# Substitutions in an antibody Fv against a PilZ domain-containing protein

The target was a PilZ domain-containing protein from Methylobacterium: MSENRSLVRRQTFRHAEIIISAALAFTCSVANLTEAGALLLVRSESAVPDVFDLTIGPSDDRHPCRVIWRLPGEVGVCFETTRAEA

The starting Fv, numbered sequentially along each chain, was: VH: QVQLVQSGAEVKKPGSSVKVSCKASGGTSDNLAFGWVRQAPGQGLEWVGSVIASYGTANYARKFQGRVTITADKSSNIAYMELTSLRFEDTAVYYCARVYIPRGFLFGILDPRYMDVWGQGTTVTVSS VL: QSALTQPPSASGSPGQSVTISCTGTYNDDDDDYAFSWYQQHAGKVPKLMIFESFIPHSGVPDRFSGSKSGNTASLTVSGLQAEDEADYYCSSYDDDTERFVFGGGTKLTVL

Predicted starting complex, target first:
């Protein structure tokens, strides 16, 4: 019971959306989340663009993402810094 | 594109054992995991157990603990479910299904999420 | 991780919407559970319809949608068609016990 908690981060489920445009988003779930990136479970990994904004849960905050890799049913992304401060 | 094909129907006597096979074909075998789900006549779906082929790790529903053994052979992509000490109430269709487990760069153990591909089912009838 | 409770039946007329509920009896925290929905026509094998509570599986018509609030998942079938008449099962994985569980199933009748 106890030792699986000494190092391992628990996977969480969070509803999220991949924002394609003002009128189109793909529903996904966040299967793992770190400061640097996330693992997203998706309907179609090939339909996810290489760069997109992600919203997680009820928050309106947008997280700019870049796809690092694709596997059947999942994409790994990294979070990019906000470009607006340039 | 992954397909699961199961062994044929079985008729067994009470107290005996049955071993059902499930062969996966097509797609990749990475992270291959198999679930077994049964359905008695007129009843709902009931999870029996599952196995992760690459690690050989199996988990069973509490009700079947001690009577079921689920194994997988990664080299042949065949999973097996053996149920012993059969009772009349074990009469059911036994389905195998592919269990999806995420493969990302996660530390720790990745949890199974859902069963996306199902075999055709194997009818097991326990009668005297 | 626990029993999942579904109503034994649901019905609607063609073109209407029907929502089928699935409630767990144990709740560790709301965000820790993902639910799946399976459709089974009489005499046929089950088919995955919704995974991760919200995501329609590939090939599933857009009129099927999933939602979740607390320990209750819902499957909504809009624009009902005769072919939607089937049994529907929810399922979840309990990471504490490392076991799947299925709900008892809901028979959907299209009137």
């Amino acid at each position: 019971m106890s030792e699986n908690r000494s190092l391992v981060r628990r996977q969480t489920f969070r509803h999220a959306e991949i924002i394609i445009s003002a009128a189109l988003a793909f529903t996904c779930s966040v299967a793992n989340l770190t400061e640097a990136g996330a693992l997203l479970l998706v309907r179609s990994e090939s339909a996810v663009p290489d760069v997109f904004d992600l919203t997680i849960g009820p928050s309106d905050d947008r997280h700019p993402c870049r796809v690092i890799w694709r596997l059947p049913g999942e994409v790994g992304v990294c979070f990019e810094t906000t470009r607006a401060e340039a | 594109q992954v397909q699961l094909v199961q062994s044929g129907a079985e008729v067994k006597k009470p107290g005996s054992s049955v071993k059902v096979s499930c062969k996966a074909s097509g797609g990749t075998s990475d992270n291959l995991a198999f679930g077994w789900v049964r359905q008695a006549p007129g009843q709902g779906l009931e999870w029996v157990g599952s196995v992760i082929a690459s690690y050989g790790t199996a988990n069973y529903a509490r009700k079947f603990q001690g009577r079921v053994t689920i194994t997988a052979d990664k080299s042949s992509n065949i999973a097996y479910m053996e149920l012993t000490s059969l009772r009349f109430e074990d009469t059911a269709v036994y389905y195998c299904a592919r269990v999806y487990i995420p493969r990302g760069f996660l530390f720790g153990i990745l949890d199974p999420r859902y069963m996306d591909v199902w075999g055709q089912g194997t009818t097991v009838t326990v009668s005297s | 991780q626990s029993a999942l409770t579904q109503p034994p039946s649901a019905s609607g007329s063609p073109g209407q919407s029907v929502t089928i509920s699935c409630t767990g009896t144990y709740n560790d925290d709301d965000d820790d559970y993902a639910f799946s929905w399976y459709q089974q026509h009489a005499g046929k094998v089950p088919k995955l319809m919704i995974f991760e509570s919200f995501i329609p599986h590939s090939g599933v018509p857009d009129r099927f949608s999933g939602s979740k609030s607390g320990n209750t998942a819902s499957l909504t079938v809009s624009g009902l068609q005769a072919e939607d008449e089937a049994d529907y099962y929810c399922s979840s994985y309990d990471d504490d016990t490392e076991r799947f569980v299925f709900g008892g199933g809901t028979k959907l009748t299209v009137l």

All structures and binding effects here were computed, and only experiments could confirm them.

## Variant 1

Heavy P102L moved predicted binding downward. In CDR-H3, the proline had rested against target L41, while leucine also reached target F13, L39 and E74. The pose shifted, however, and light E52 lost its hydrogen bond to target S29 as light F54 left target T27. The larger side chain may have won its contacts at the light chain's expense.

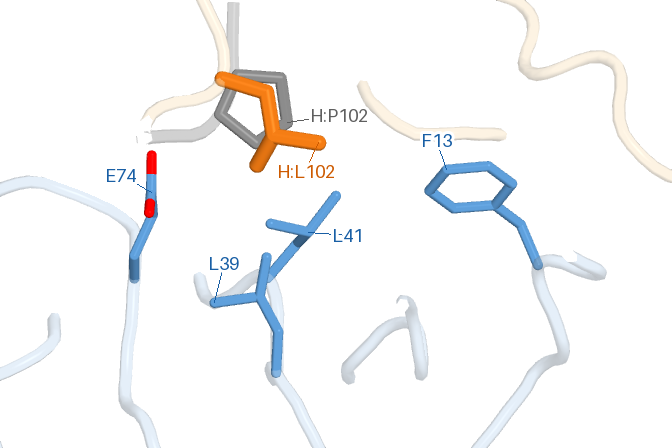
Heavy P102L is shown with the old side chain gray, the new one orange, and target F13, L39, L41 and E74 blue. Here and below, any dashes link polar atoms that lie close in one sampled model; some don't hold up in repeat predictions, and the text doesn't count them.

## Variant 2

The light A34P variant was predicted to bind better and became the incumbent. This CDR-L1 alanine had lacked a steady partner, whereas proline lay against target F13. Heavy R113 also gained a hydrogen bond to the backbone of target T12. Proline's ring suits an aromatic face, and its restricted backbone may have steadied the loop.

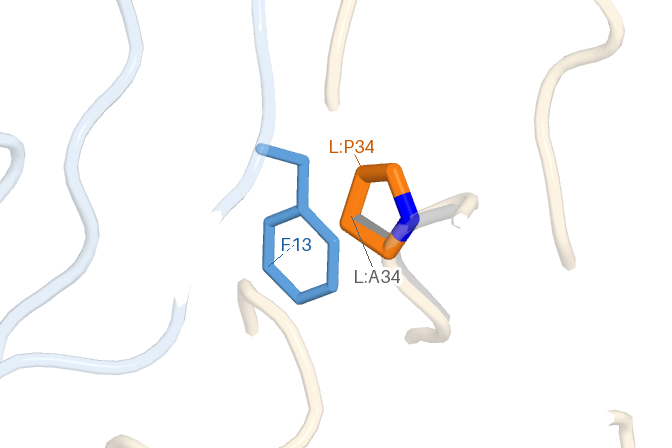
Light A34P is shown beside target F13.

## Variant 3

Together, light F54N, I55Y and P56S lowered predicted affinity sharply. In the incumbent's CDR-L2, light F54 had covered target F13, H15 and T27, light I55 had met target T27, C28 and R43, and light P56 had grazed target R43. The variant could not be placed reliably, so its contacts offered no explanation.

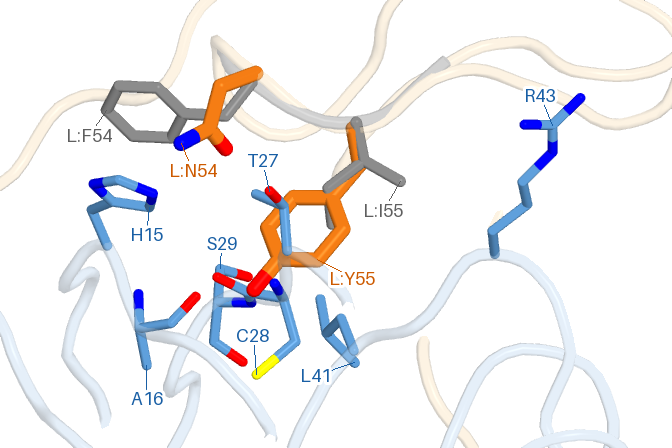
Light I55Y and F54N are overlaid on the incumbent's pose near target H15, T27, C28 and R43.

## Variant 4

For heavy G104A with light P34G, the computed result was a large loss relative to the incumbent. Heavy A104 gave up glycine's backbone hydrogen bond to target E74 and only brushed target N32, while light G34 lost target F13. In the shifted pose, heavy Y100 and R113 also lost hydrogen bonds. A new salt bridge between heavy D111 and target R10 apparently could not compensate.

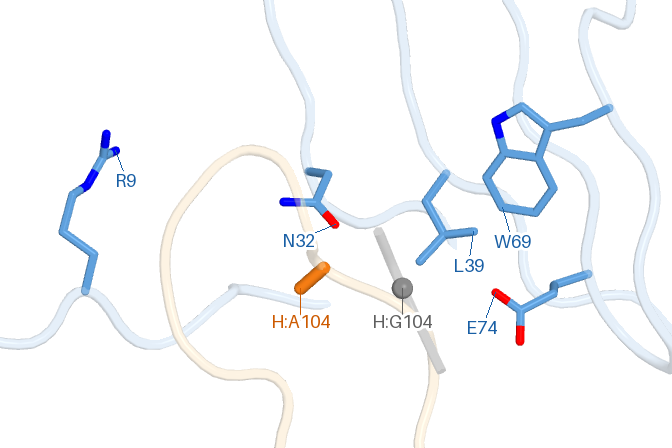
Heavy G104A is shown with target N32, L39, W69 and E74.

## Variant 5

With light F54Y, the direction of predicted binding was downward. Tyrosine kept target F13 and H15 but lost target T27, and the pose shifted, bringing heavy F105 against target A31, N32 and L39. Accommodating the added hydroxyl may have disturbed the fit in this background.

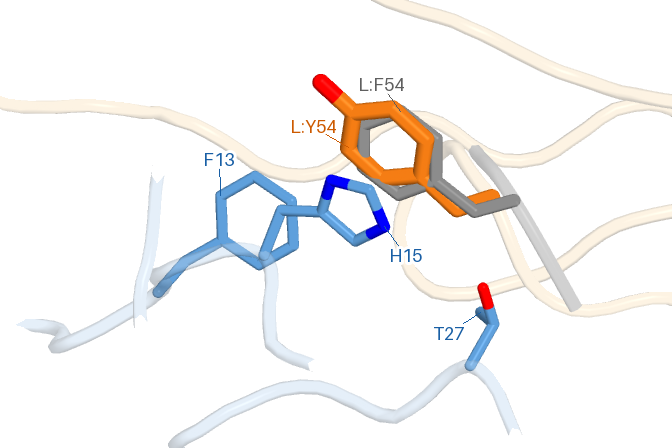
Light F54Y is shown with target F13, H15 and T27.

## Variant 6

The variant combining heavy A53P, heavy D111Y and light P34V was predicted to bind far worse. Heavy position 53, in CDR-H2, had no steady target contact before or after. Heavy Y111 still touched target Q11 but lacked aspartate's backbone hydrogen bond to it. Light V34 retained target F13, although light D32 lost it, and heavy Y100 lost its bond to target P72. No single substitution could be blamed.

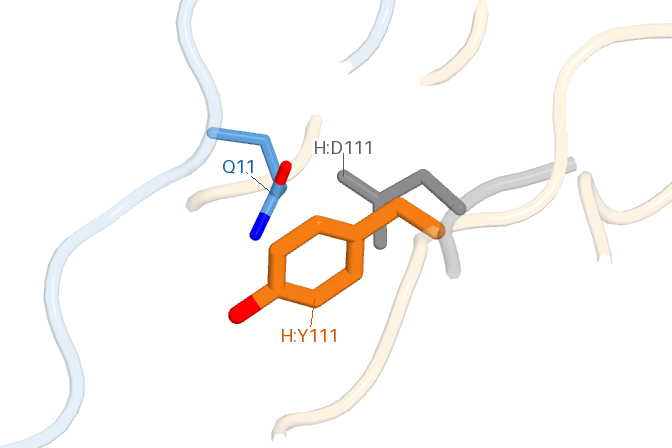
Heavy D111Y is shown beside target Q11.

## Variant 7

Here is what heavy L110I and light P34D did: they greatly lowered predicted affinity. Heavy L110 had leaned on target Q11 and light P34 on target F13, but the variant yielded no dependable pose. A carboxylate is a poor partner for an aromatic face, though the leucine replacement may also have contributed.

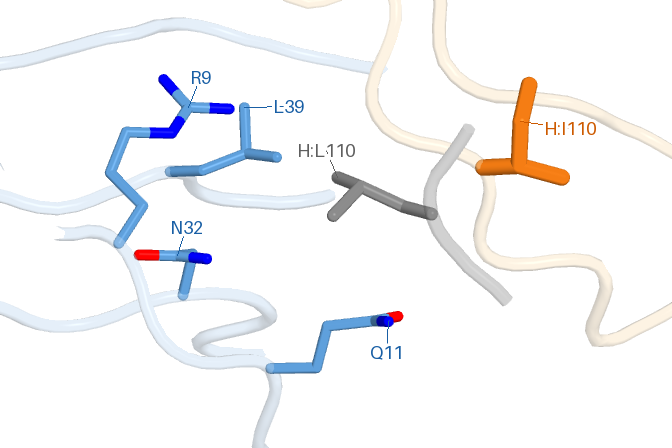
Heavy L110I is overlaid on the incumbent's pose near target R9, Q11, N32 and L39.

## Variant 8

When binding was computed for heavy R113V, the result was a loss against the incumbent. Valine preserved this CDR-H3 position's contact with target L41 but not its hydrogen bond to the target T12 backbone. The pose moved, breaking the bond from heavy Y100 to target P72 and parting light F51 from target V42. Arginine probably helped by combining a long aliphatic stem with a polar tip.

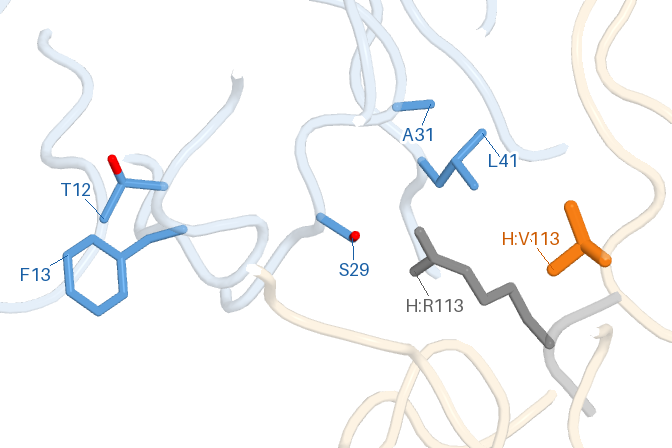
Heavy R113V is shown with target T12, F13 and L41.

## Variant 9

Heavy P102S, light F54S and light H57E sent predicted binding steeply downward. The original residues had contacted target L41, covered the patch around target F13 and skimmed target R43, respectively. No trustworthy pose emerged, so the loss of nonpolar surface on exchanging two rings for serines remained only a plausible cause.

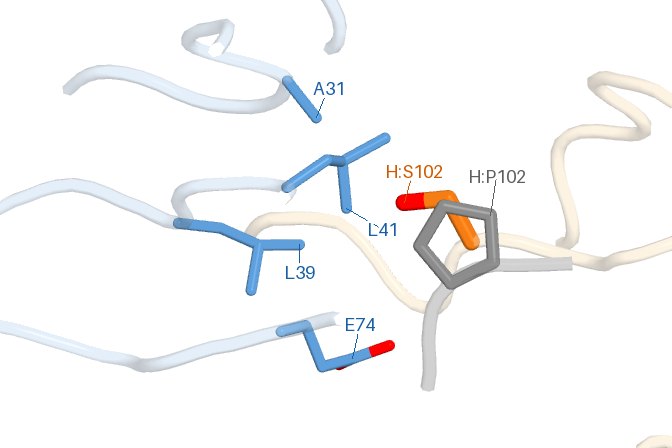
Heavy P102S is overlaid on the incumbent's pose near target A31, L39, L41 and E74.

## Variant 10

The variant with light F54N and S58G was expected to bind far worse. Asparagine formed a hydrogen bond to target H15 in place of the ring's broad contact with target F13, H15 and T27, and heavy R113 lost its bond to target T12. Light position 58 only grazed target R43 either way. The polar bond seemed a poor trade for aromatic surface, although glycine could also have loosened the loop.

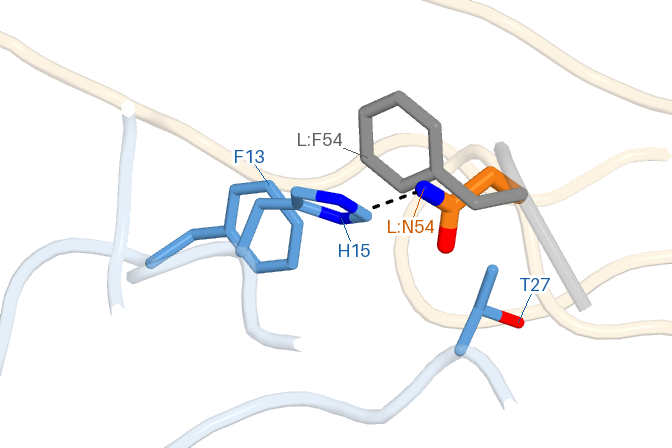
Light F54N is shown with target F13, H15 and T27.

## Variant 11

The joint effect of heavy G104Y and light F54T was to lower modelled affinity greatly. The glycine backbone had bonded to target E74, and the phenylalanine had lain across target F13, H15 and T27. Crowding at the first site and lost coverage at the second were both possible, but the pose was too uncertain to tell.

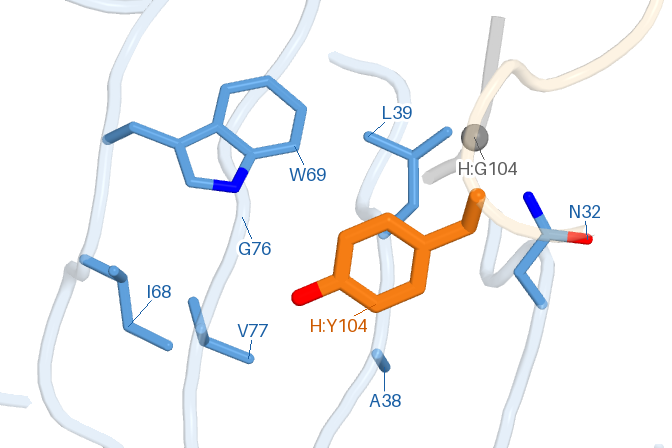
Heavy G104Y is shown with target N32, L39, I68 and W69.

## Variant 12

For heavy D111G, computed binding showed a large loss relative to the incumbent. Aspartate had nestled against target Q11 and bonded to it through the backbone, whereas glycine merely brushed target V8. As the pose shifted, heavy R113 lost target T12 and L41, and light D32 lost target F13. Even a backbone bond can depend on the side chain, which here probably helped shape CDR-H3.

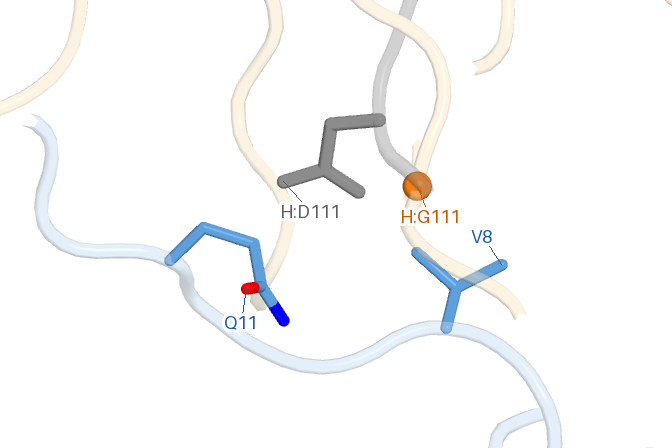
Heavy D111G is shown with target V8 and Q11.

## Variant 13

Light P34I took predicted binding sharply downward. Isoleucine met target R14 instead of F13, and in the altered pose light D32 and E52 also left target F13. Light D32 gained a salt bridge to target R14, but heavy R113 came near that same positive charge and lost its bond to target T12. This suggested that proline's shape mattered more than hydrophobicity alone.

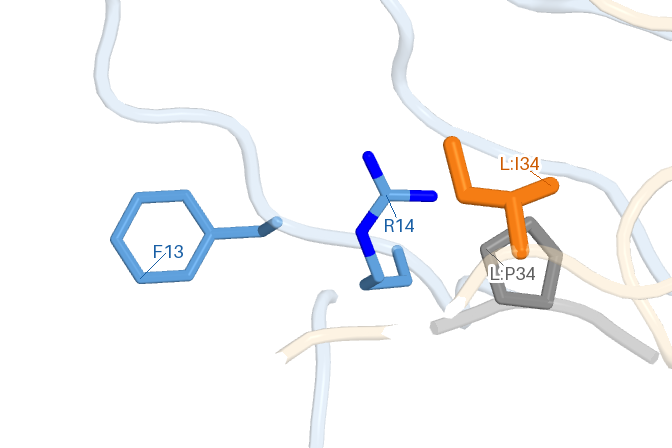
Light P34I is shown with target F13 and R14.

## Variant 14

The variant with heavy F105L and L106D was predicted to bind better, and both substitutions joined light A34P in the incumbent. Heavy F105 had rested on target W69, while leucine settled against target N32 and L39 in a shifted pose that also drew heavy Y100 against target E74. Heavy position 106 had no steady partner either way. Leucine may have fitted better, or aspartate may have suited an exposed part of CDR-H3, but their effects were not separated.

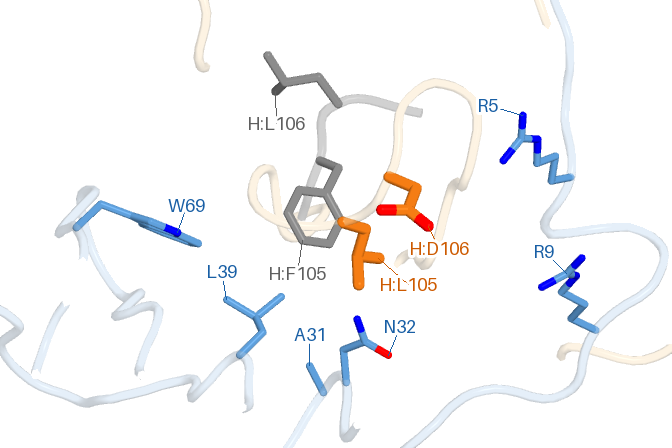
Heavy F105L and L106D are shown with target R5, R9, N32, L39 and W69.

## Variant 15

Light F54L lowered this binder's predicted affinity. Leucine kept target H15 and T27 but no longer reached target F13. Heavy L105 also lost target N32, and heavy R113 lost its bond to target T12. Target R10 formed a salt bridge with heavy D111 but lay near the like charge of heavy R113. An aliphatic side chain apparently covered this patch less well than a ring.

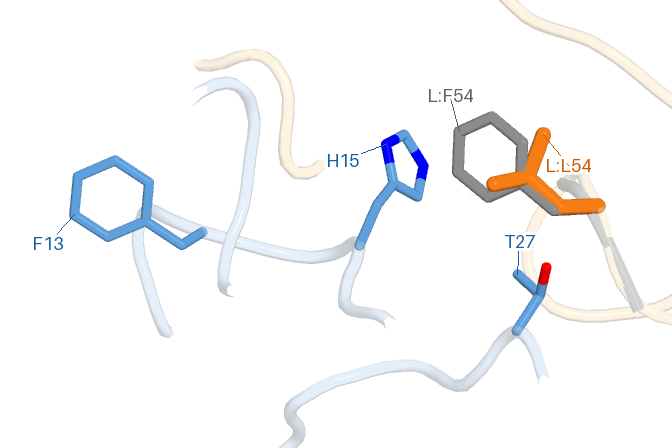
Light F54L is shown with target F13, H15 and T27.

## Variant 16

For heavy R103M with light Y26S and Y93R, the predicted result was a large loss against the incumbent. Heavy R103 had bonded to target E74 through its backbone, light Y26 in CDR-L1 had lacked a steady contact, and light Y93 in CDR-L3 had just reached target Q11. Without a reliable pose for the variant, the contacts could not explain the loss.

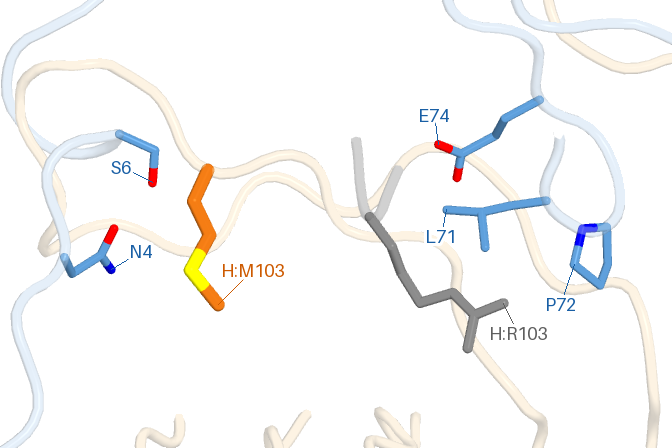
Heavy R103M is overlaid on the incumbent's pose near target L71, P72 and E74.

## Variant 17

Heavy A53P, heavy Y55S and light F54Y moved predicted binding upward, and all three entered the incumbent. Neither CDR-H2 position had a steady target contact before or after. Light Y54 kept target F13 and H15 but lost target T27, and heavy Y100 lay less snugly against target E74.

These contacts did not explain the gain. Light F54Y alone had been unfavorable in variant 5, so its effect may have changed with the background or been outweighed by the CDR-H2 substitutions.

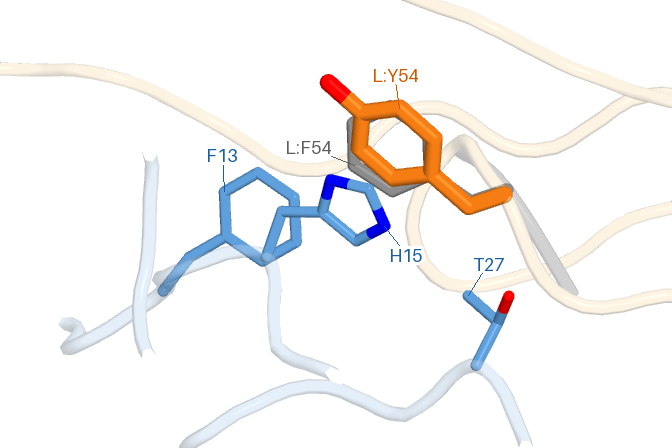
Light F54Y is shown beside target F13, H15 and T27.

## Variant 18

The variant with heavy G104S and light F51W was predicted to bind far worse. Serine touched target L39 and W69 but surrendered the backbone bond to target E74. In the light framework, tryptophan added target L41 to phenylalanine's contacts with target V42 and R43. The pose shifted, breaking the hydrogen bonds from heavy Y100 to target P72 and from heavy D111 to target Q11. The extra nonpolar contact apparently did not repay those losses.

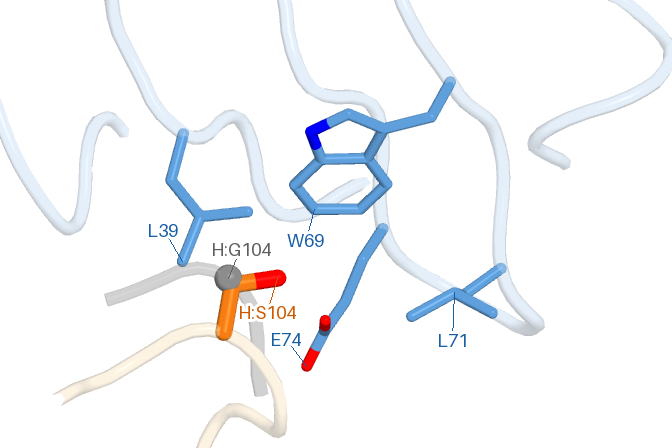
Heavy G104S is shown with target L39, W69, L71 and E74.

## What the predictions favored

The best design was variant 17, carrying heavy A53P, Y55S, F105L and L106D with light A34P and F54Y. It had a confidently modelled interface and was predicted to bind far better than the starting Fv.

Its sequence was: VH: QVQLVQSGAEVKKPGSSVKVSCKASGGTSDNLAFGWVRQAPGQGLEWVGSVIPSSGTANYARKFQGRVTITADKSSNIAYMELTSLRFEDTAVYYCARVYIPRGLDFGILDPRYMDVWGQGTTVTVSS VL: QSALTQPPSASGSPGQSVTISCTGTYNDDDDDYPFSWYQQHAGKVPKLMIFESYIPHSGVPDRFSGSKSGNTASLTVSGLQAEDEADYYCSSYDDDTERFVFGGGTKLTVL

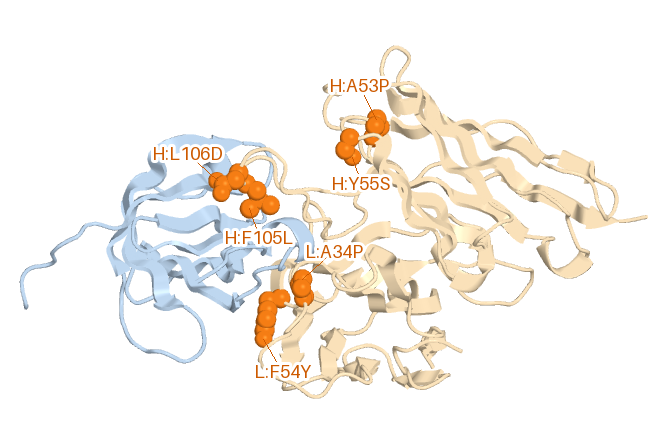
The whole final complex is shown with the target pale blue, the binder pale orange and side chains that differ from the start as orange spheres.

On the heavy chain, the predictions favored a CDR-H3 that preserved its hydrogen bonds. Heavy Y100 bonded to target P72 and E74, and the backbones of heavy R103 and G104 also engaged target E74. Heavy D111 held target Q11, while a compact proline at heavy 102 and a long arginine at heavy 113 met target L41. Leucine and aspartate at heavy 105 and 106 were favored as a pair.

On the light chain, they favored proline at 34 against target F13 and an aromatic ring at 54 across target F13 and H15, with tyrosine succeeding only alongside other substitutions. Light E52 supplied a hydrogen bond to target S29, nonpolar light F51 and I55 covered the surface around target V42, R43 and T27, and the light P56 backbone bonded to target R43.

The predictions argued against small polar residues at light 54 and any side chain at heavy 104, although both lessons came only from combined substitutions. They also disfavored replacing light P34, trimming heavy D111 or R113, and adding bulk that gained local contacts while displacing established hydrogen bonds.